Q: The target is an FeS cluster biogenesis domain-containing protein from unclassified Elusimicrobiota, possibly a single domain of it.

Target sequence: MEIKDAAVAKLKEILAEEKKGSCLRIFMQGGCCGATVAMDIAGKPEKEDIEIAKDGLKVYVHKDAAAQLVTATLDCDKAGGIIIKGMPKDGGCGCH

Starting nanobody, numbered sequentially along the chain: EVQLVESGGGLVQAGGSLRLSCVASGITLPNGSMAWYRQPPGNERDWVATIFRRYTFYADSVKGRFTVSRDNAKNTLYLQMNSLEPEDTATYYCWDRDNNIWGQGTLVTVSS

Co-folded model of the target and the binder:
């Protein structure tokens, strides 16, 4: 996963106002079929999270989301929102 | 008693726009994390957007088309949906993370 400099700067701004240990988490939502990623600010990472560091910023990605995020980019849109780009298109369901 | 009530859903043609509202009662709308999720027919609930304080986060599928915002004076969370596509058809829910409260949902149907 790539993190653009604009996203690094924005996320550092957000986290500077939070309790020590707060972080961006990217995690999987949904059941066995067609899981989608979600983003939120959390007070601490979860045990299964993988740490991604860039320029002093730490982002935590749940291991189940990590495969979908290999090609992904965190960026900041023109309105200042954080977006996640380059995600693989959702495929068919495989429950097992 | 604390409730979130969504409204603004309906039938709209592809390319159209809707604005969803989520009105909080029993609390002041928090400055913490709130989010919009959607559940397409027969599928799991998908993350759409999060607002945390004044900062916004979006799923790739809605980037550039949807905007989440919050109006503290009206105790209301909004989702502005533009350039709607049939794939946006779903029941839309608002969620207050800190209180772990979901609204009942509002149905959006986008016809081609």
């Amino acid at each position: 996963m790539e993190i653009k400099d604009a996203a690094v700067a924005k996320l550092k701004e957000i986290l500077a106002e939070e309790k020590k240990g707060s972080c961006l988490r990217i995690f999987m939502q949904g059941g066995c079929c067609g899981a989608t990623v979600a983003m939120d600010i959390a007070g601490k990472p979860e045990k299964e999270d993988i740490e991604i560091a860039k320029d002093g910023l730490k982002v935590y990605v749940h291991k189940d989301a990590a495969a979908q995020l290999v090609t992904a980019t965190l960026d900041c849109d023109k309105a200042g929102g954080i977006i996640i780009k380059g995600m693989p298109k959702d495929g068919g369901c495989g429950c097992h | 008693e604390v409730q979130l009530v969504e409204s603004g859903g309906g039938l709209v043609q592809a390319g159209g726009s809707l604005r969803l509202s989520c009105v909080a009662s029993g609390i002041t709308l928090p400055n913490g994390s709130m989010a919009w999720y959607r559940q397409p027919p027969g599928n799991e609930r998908d993350w759409v957007a999060t607002i945390f304080r004044r900062y916004t986060f979006y799923a790739d599928s809605v980037k550039g088309r949807f905007t989440v915002s919050r109006d503290n004076a009206k105790n209301t969370l909004y989702l502005q949906m533009n350039s709607l596509e049939p794939e946006d058809t779903a029941t839309y829910y608002c969620w207050d993370r800190d209180n772990n409260i979901w609204g009942q949902g509002t149905l959006v149907t986008v016809s081609s």

A: Every structure and every change in binding described here is predicted, not measured.

Q: The first mutant combines Phe52→Leu, Arg54→Phe, Thr56→Arg and Phe57→Met in the binder's CDR2. How does it fare?

A: Predicted binding is greatly reduced, and no reliable complex emerges. In the starting design, Arg54 forms salt bridges with the target's Glu13 and Glu17, which phenylalanine cannot make. Phe57 rests against the target's Leu24, Met39, Ile41 and Ile82, a hydrophobic patch that flexible methionine may fill less well.

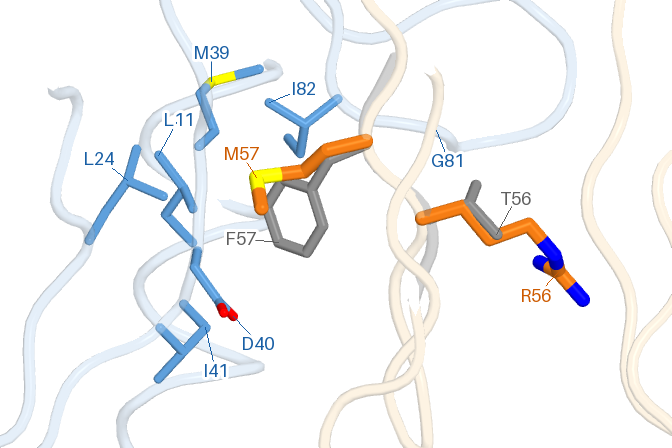
Phe57→Met and Thr56→Arg are overlaid on the earlier pose near the target's Leu24, Met39 and Ile82, with old side chains gray, new ones orange and target residues blue. The close-ups each come from a single predicted structure, whose polar contacts are dashed; only those that persist from model to model count as bonds in the text.

Q: What about Ser33→Thr in CDR1 with Phe57→Leu?

A: This scores far below the starting design, again without a dependable pose. Ser33 hydrogen-bonds to the target's Asp40, and threonine retains a hydroxyl but adds bulk. Leucine is hydrophobic but lacks the broad ring of Phe57. Either difference could matter.

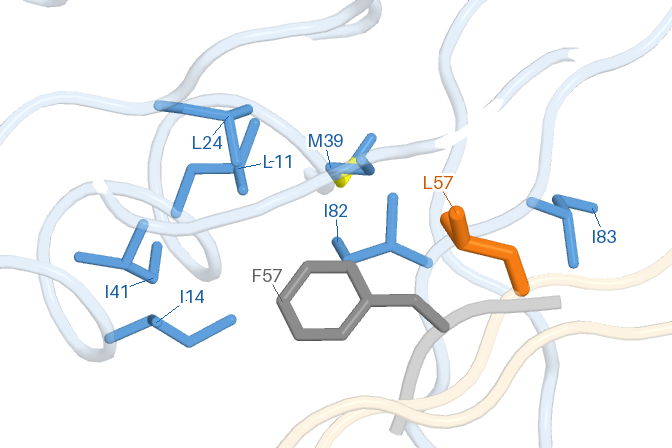
Phe57→Leu is shown with the target's Leu24, Met39, Ile41 and Ile82.

Q: And Tyr55→Met with Arg97→Val in CDR3?

A: Predicted binding falls sharply, and the binder's placement is uncertain. Tyr55 originally lies against the target's Lys10 and Ile14, while Arg97 pairs with the target's Asp40 and hydrogen-bonds to its Ile41 backbone. A valine side chain can supply neither polar interaction.

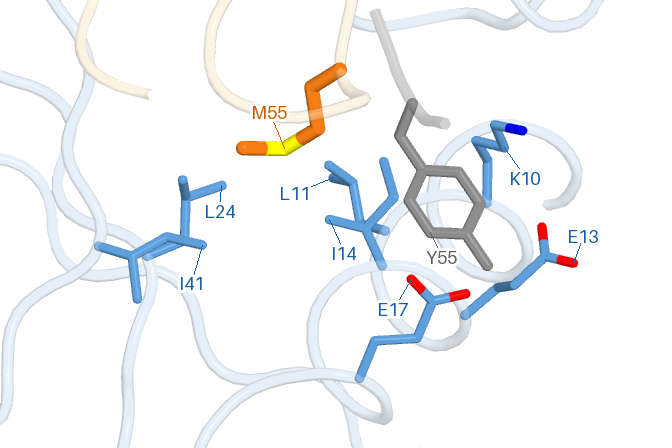
Tyr55→Met appears beside the target's Lys10, Ile14 and Glu17.

Q: What happens with two histidines in CDR3, Trp95→His and Arg97→His?

A: Predicted binding is reduced. His97 hydrogen-bonds to the target's Asp40, but the salt bridge is gone, as expected for a shorter, mostly neutral side chain. His95 only grazes the target's Gln29, where Trp95 has no persistent contact. The lost charge pair is a plausible cause.

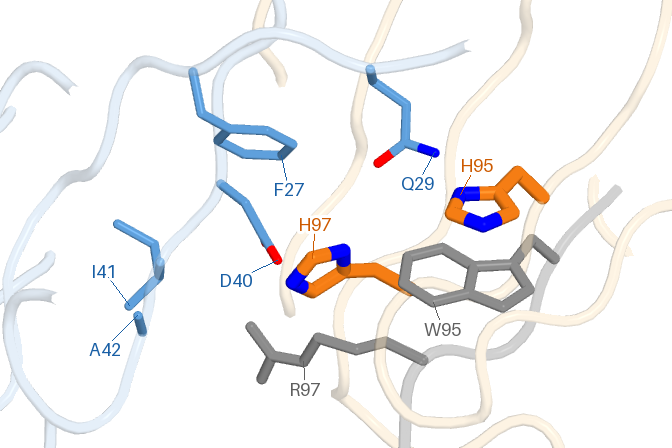
Arg97→His and Trp95→His are drawn with the target's Phe27, Gln29 and Asp40.

Q: How does Phe52→Ile with Asp98→Ala compare?

A: Predicted binding is greatly improved, and this becomes the working design. Phe52 touches the target's Glu18 and Ile41, whereas Ile52 settles against its Met39, Asp40 and Ile41. The pose shifts: the binder's Ser33 trades its hydrogen bond with Asp40 for one with the target's Met39 backbone, and framework Tyr37 bonds to the target's Val37 backbone.

The compact isoleucine may let the binder sit closer to this strand. Position 98 makes no lasting contact in either form, but removing its charge could also contribute.

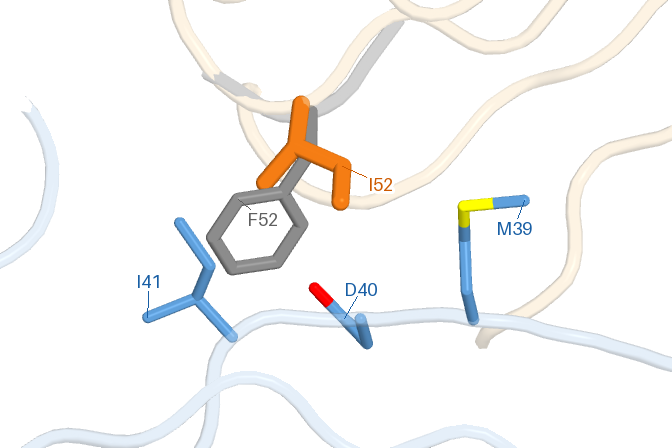
Phe52→Ile is shown at the target's Met39, Asp40 and Ile41, with the old binder overlaid on the new pose.

Q: From there, what do Ile52→Tyr, Arg53→Val, Phe57→Tyr and Arg97→Lys do?

A: The mutant scores far below the working design and has no trustworthy pose. Valine cannot reproduce Arg53's salt bridge with the target's Glu18, and both tyrosines bring hydroxyls to largely nonpolar sites. In the working design, Arg97 contacts the target's Phe27 and Ala38, hydrogen-bonds to Gln29 and pairs with Asp40. Lysine keeps the charge but has fewer hydrogen-bond donors for such a network.

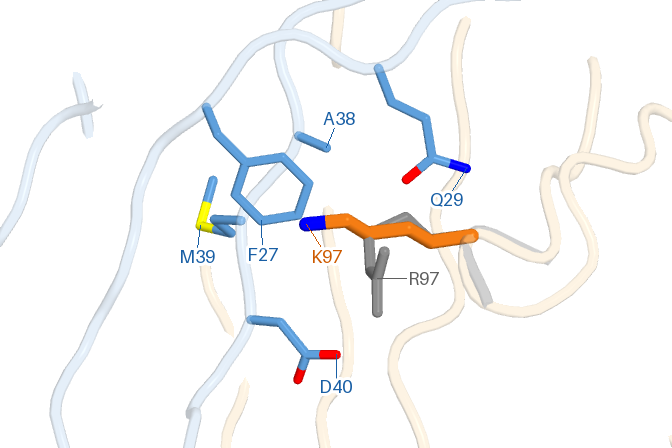
Arg97→Lys is overlaid on the earlier pose among the target's Phe27, Gln29, Ala38 and Asp40.

Q: What of Tyr55→Gly with Phe57→Thr?

A: Predicted binding is much reduced, with no convincing complex. In the working design, Tyr55 lies on the target's Ile14 and Ile41 and hydrogen-bonds to its Glu17 and Glu18, while Phe57 covers its Leu24, Met39 and Ile82. Removing both rings probably leaves this hydrophobic surface poorly filled.

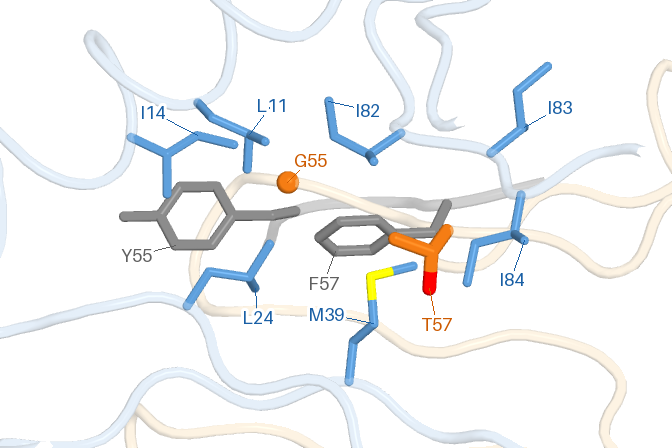
Phe57→Thr and Tyr55→Gly are shown near the target's Ile14, Leu24, Met39 and Ile82.

Q: Next come Arg54→Gln, Tyr55→Lys, Thr56→Ile and Asn100→Ile. What is the result?

A: It scores below the working design. Gln54 loses the salt bridge with the target's Glu17. Lys55 takes up that pairing and still touches the target's Ile14, but gives up Ile41 and the hydrogen bond to Glu18, so charge may be an incomplete substitute for the ring. Ile56 preserves the backbone bond to the target's Ile82, and position 100 just brushes the target's Gln29 either way.

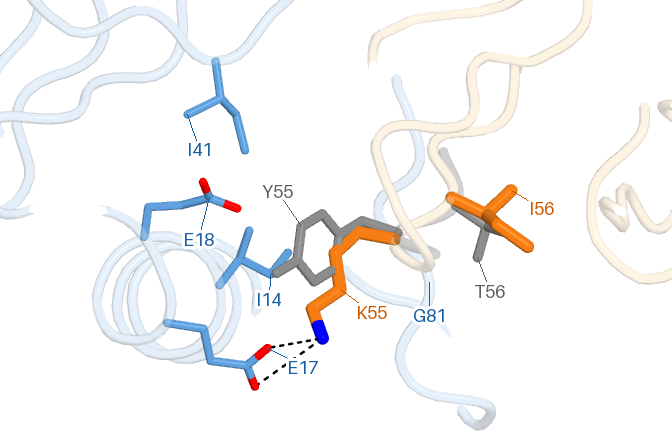
Tyr55→Lys and Thr56→Ile appear with the target's Ile14, Glu17, Glu18 and Gly81.

Q: And Ser33→Arg, Arg54→Asn, Tyr58→Leu and Arg97→Asp?

A: There is a large drop in predicted binding. Arg33 gains a salt bridge with the target's Asp40, but Asp97 puts a negative charge beside that same residue and loses the arginine's network. Asn54 no longer engages the target's Glu17. Leu58 keeps the backbone bonds to the target's Ile82 and Ile84, so the lost arginines are the likelier explanation.

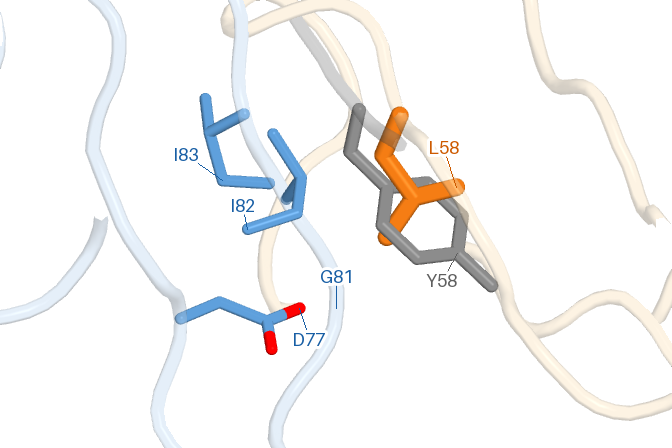
Tyr58→Leu is drawn beside the target's Ile82 and Ile83.

Q: What about Ile52→Leu with Tyr58→Ile?

A: Predicted binding is strongly reduced. Of isoleucine's three target partners, Leu52 keeps only Ile41, and Ile58 loses the backbone bond to the target's Ile84. The pose shifts, and the binder's Ser33 and Tyr37 lose their bonds to the target's backbone. Leucine and isoleucine are the same size but branch differently, so shape may matter at either position.

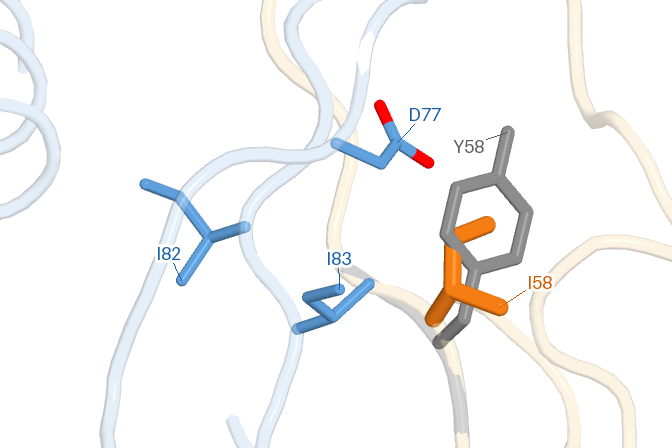
Tyr58→Ile is shown by the target's Ile82 and Ile83, with the old binder overlaid on the new pose.

Q: How do Leu29→Ile, Ser33→Leu, Arg97→Glu and Asn99→Ser perform together?

A: They score well below the working design, by a large margin. Glu97 places like charge next to the target's Asp40, where arginine makes a salt bridge. Leu33 touches the target's Met39 and Asp40 but loses serine's hydrogen bond. Positions 29 and 99 stay clear of the target, so repulsion and lost polar bonds probably account for the decline.

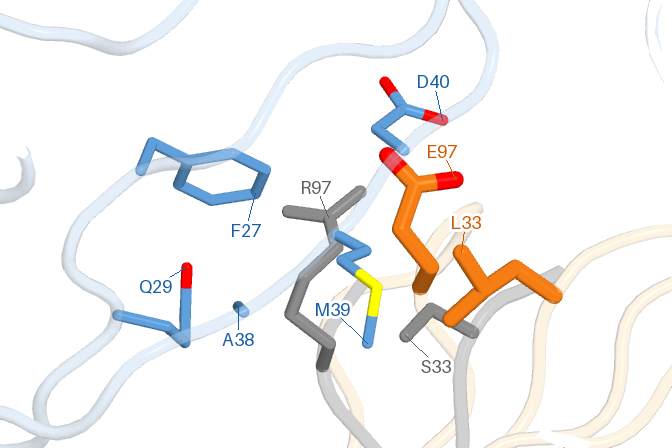
Arg97→Glu and Ser33→Leu are drawn with the target's Gln29, Met39 and Asp40.

Q: And Ile52→Leu with Arg97→Tyr?

A: Predicted binding is reduced. Tyr97 still contacts the target's Phe27, Gln29, Ala38 and Asp40 and keeps a backbone hydrogen bond to Gln29, but it cannot form the salt bridge. Leu52 again loses the target's Met39. Filling arginine's space may be insufficient without its charge, though either replacement could be responsible.

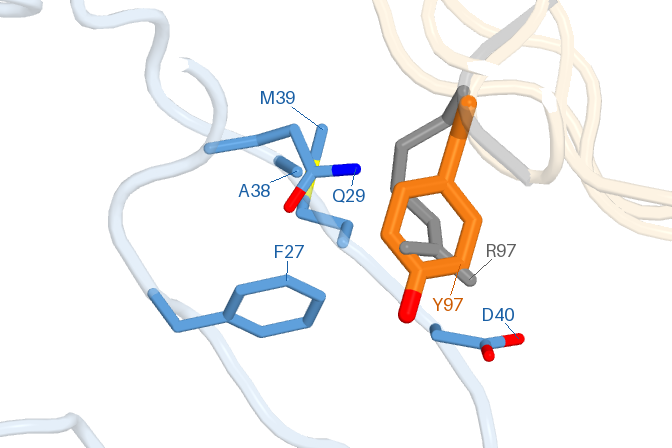
Arg97→Tyr appears among the target's Phe27, Gln29, Ala38 and Asp40.

Q: What follows from Arg54→His, Tyr55→Ile, Ala59→Met and Trp95→Thr?

A: This mutant scores far below the working design. His54 makes only glancing contact with the target's Glu17, and Ile55 retains the target's Ile14 but neither glutamate hydrogen bond. Trp95, which in the working design spans the target's Gln29, Thr36 and Ala38, gives way to a threonine without steady contact. Met59, like alanine, scarcely touches the target's Ile84, offering little compensation.

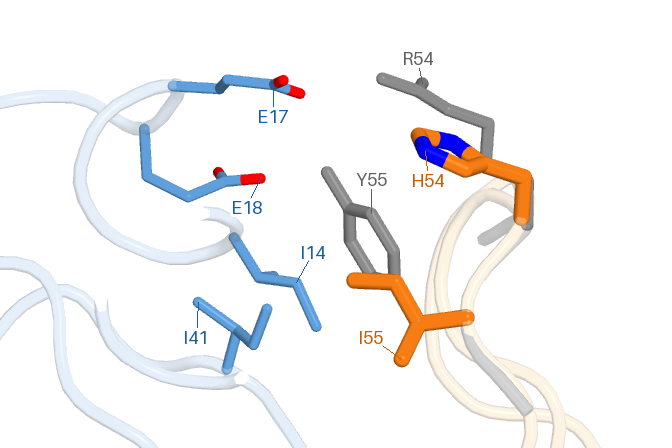
Tyr55→Ile and Arg54→His are shown with the target's Ile14, Glu17 and Glu18.

Q: What about Leu29→Ile, Pro30→Gly and Asn31→Asp in CDR1, together with Thr56→Leu?

A: Predicted binding is improved, and all four are carried into the working design. The contacts do not explain the gain. The CDR1 positions have no sustained contact before or after, and Leu56 makes the same backbone bond to the target's Ile82 as threonine. A change in loop shape or flexibility is possible.

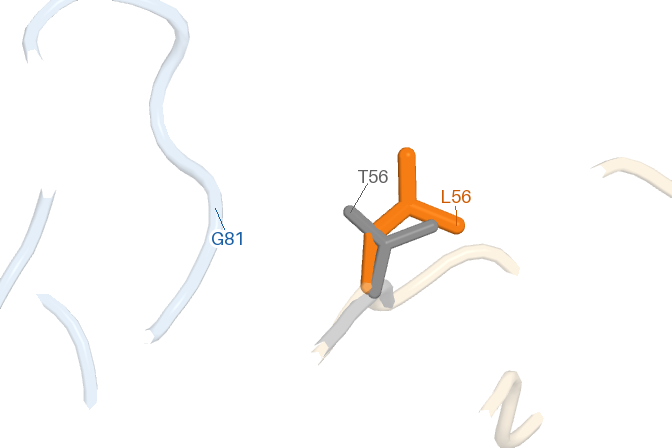
Thr56→Leu is drawn near the target's Gly81.

Q: How does Arg53→Tyr with Tyr55→Glu fare?

A: Predicted binding is heavily reduced, and the pose shifts. Tyr53 loses the salt bridge with the target's Glu18. Glu55 finds the target's Lys10 but sits close to its Glu17, to which tyrosine donates a hydrogen bond. Making this loop more negative probably suits the acidic helix poorly.

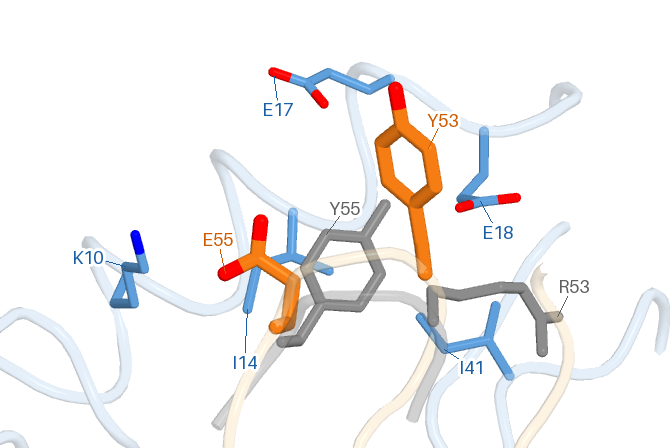
Tyr55→Glu and Arg53→Tyr appear beside the target's Lys10, Glu17 and Glu18.

Q: And Ile52→Tyr with Ala59→Trp?

A: The pair scores far below the working design. Tyr52 hydrogen-bonds to the target's Glu18 and keeps Ile41 but leaves Met39 and Asp40. Trp59 reaches the target's Val37, Ile84 and Met87, far more than alanine does. However, the pose shifts, and the binder's Ser33 and Tyr37 lose their bonds to the target's backbone. The added bulk may hold the binder off that strand.

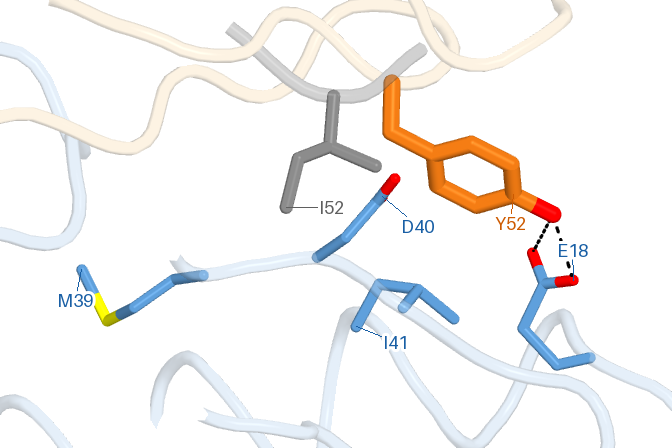
Ile52→Tyr is shown with the target's Glu18, Met39, Asp40 and Ile41.

Q: What do Thr50→Gln, Ile52→Phe, Tyr55→Gln and Phe57→Tyr give?

A: Predicted binding is greatly reduced, and no credible pose results. Thr50, Ile52 and Phe57 all touch the target's Met39 in the working design, so enlarging them together may crowd it. Gln55 also lacks the ring that covers the target's Ile14 and Ile41.

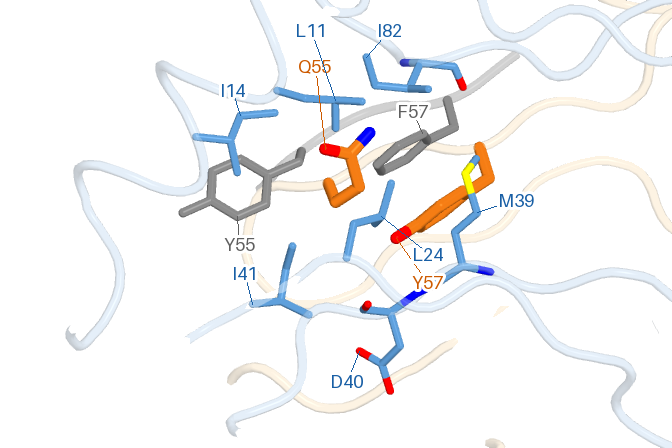
Phe57→Tyr and Tyr55→Gln are drawn near the target's Ile14, Leu24, Met39 and Ile82.

Q: Which design is best overall?

A: The one carrying Leu29→Ile, Pro30→Gly, Asn31→Asp, Phe52→Ile, Thr56→Leu and Asp98→Ala. It scores far above the start, with a confidently predicted interface.

Its sequence is: EVQLVESGGGLVQAGGSLRLSCVASGITIGDGSMAWYRQPPGNERDWVATIIRRYLFYADSVKGRFTVSRDNAKNTLYLQMNSLEPEDTATYYCWDRANNIWGQGTLVTVSS

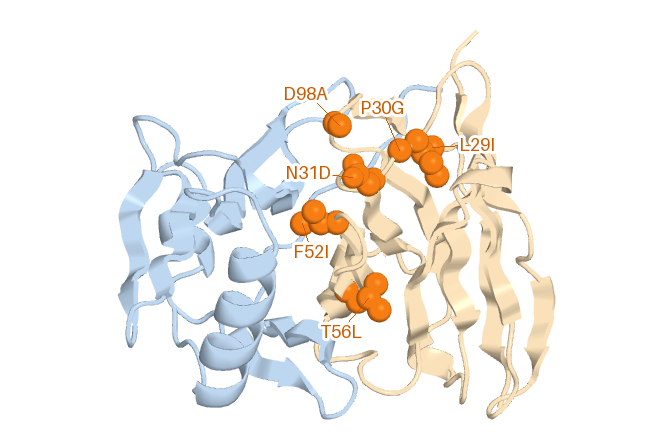
The whole final complex is shown with the target pale blue, the binder pale orange and side chains that differ from the start as orange spheres.

Q: What does this target want from a binder?

A: The predictions favor hydrophobic packing flanked by positive charge, although grouped replacements leave individual contributions uncertain. On the binder, that means compact, branched Ile52 against the target's Met39 and Ile41, and aromatic Phe57 over its Leu24, Met39 and Ile82. Binder Tyr55 covers the target's Ile14 while hydrogen-bonding to Glu17 and Glu18, and binder Arg54, Arg53 and Arg97 pair with the target's Glu17, Glu18 and Asp40, respectively.

The favored pose also keeps binder positions 56 and 58 backbone-bonded to the target's Ile82–Ile84 strand, binder Ser33 and Tyr37 bonded to the target's backbone, and binder Trp95 across the target's Gln29, Thr36 and Ala38. The predictions argue against acidic side chains at binder positions 55 and 97, rings or leucine at 52, and giving up Tyr55, Phe57 or the three arginines.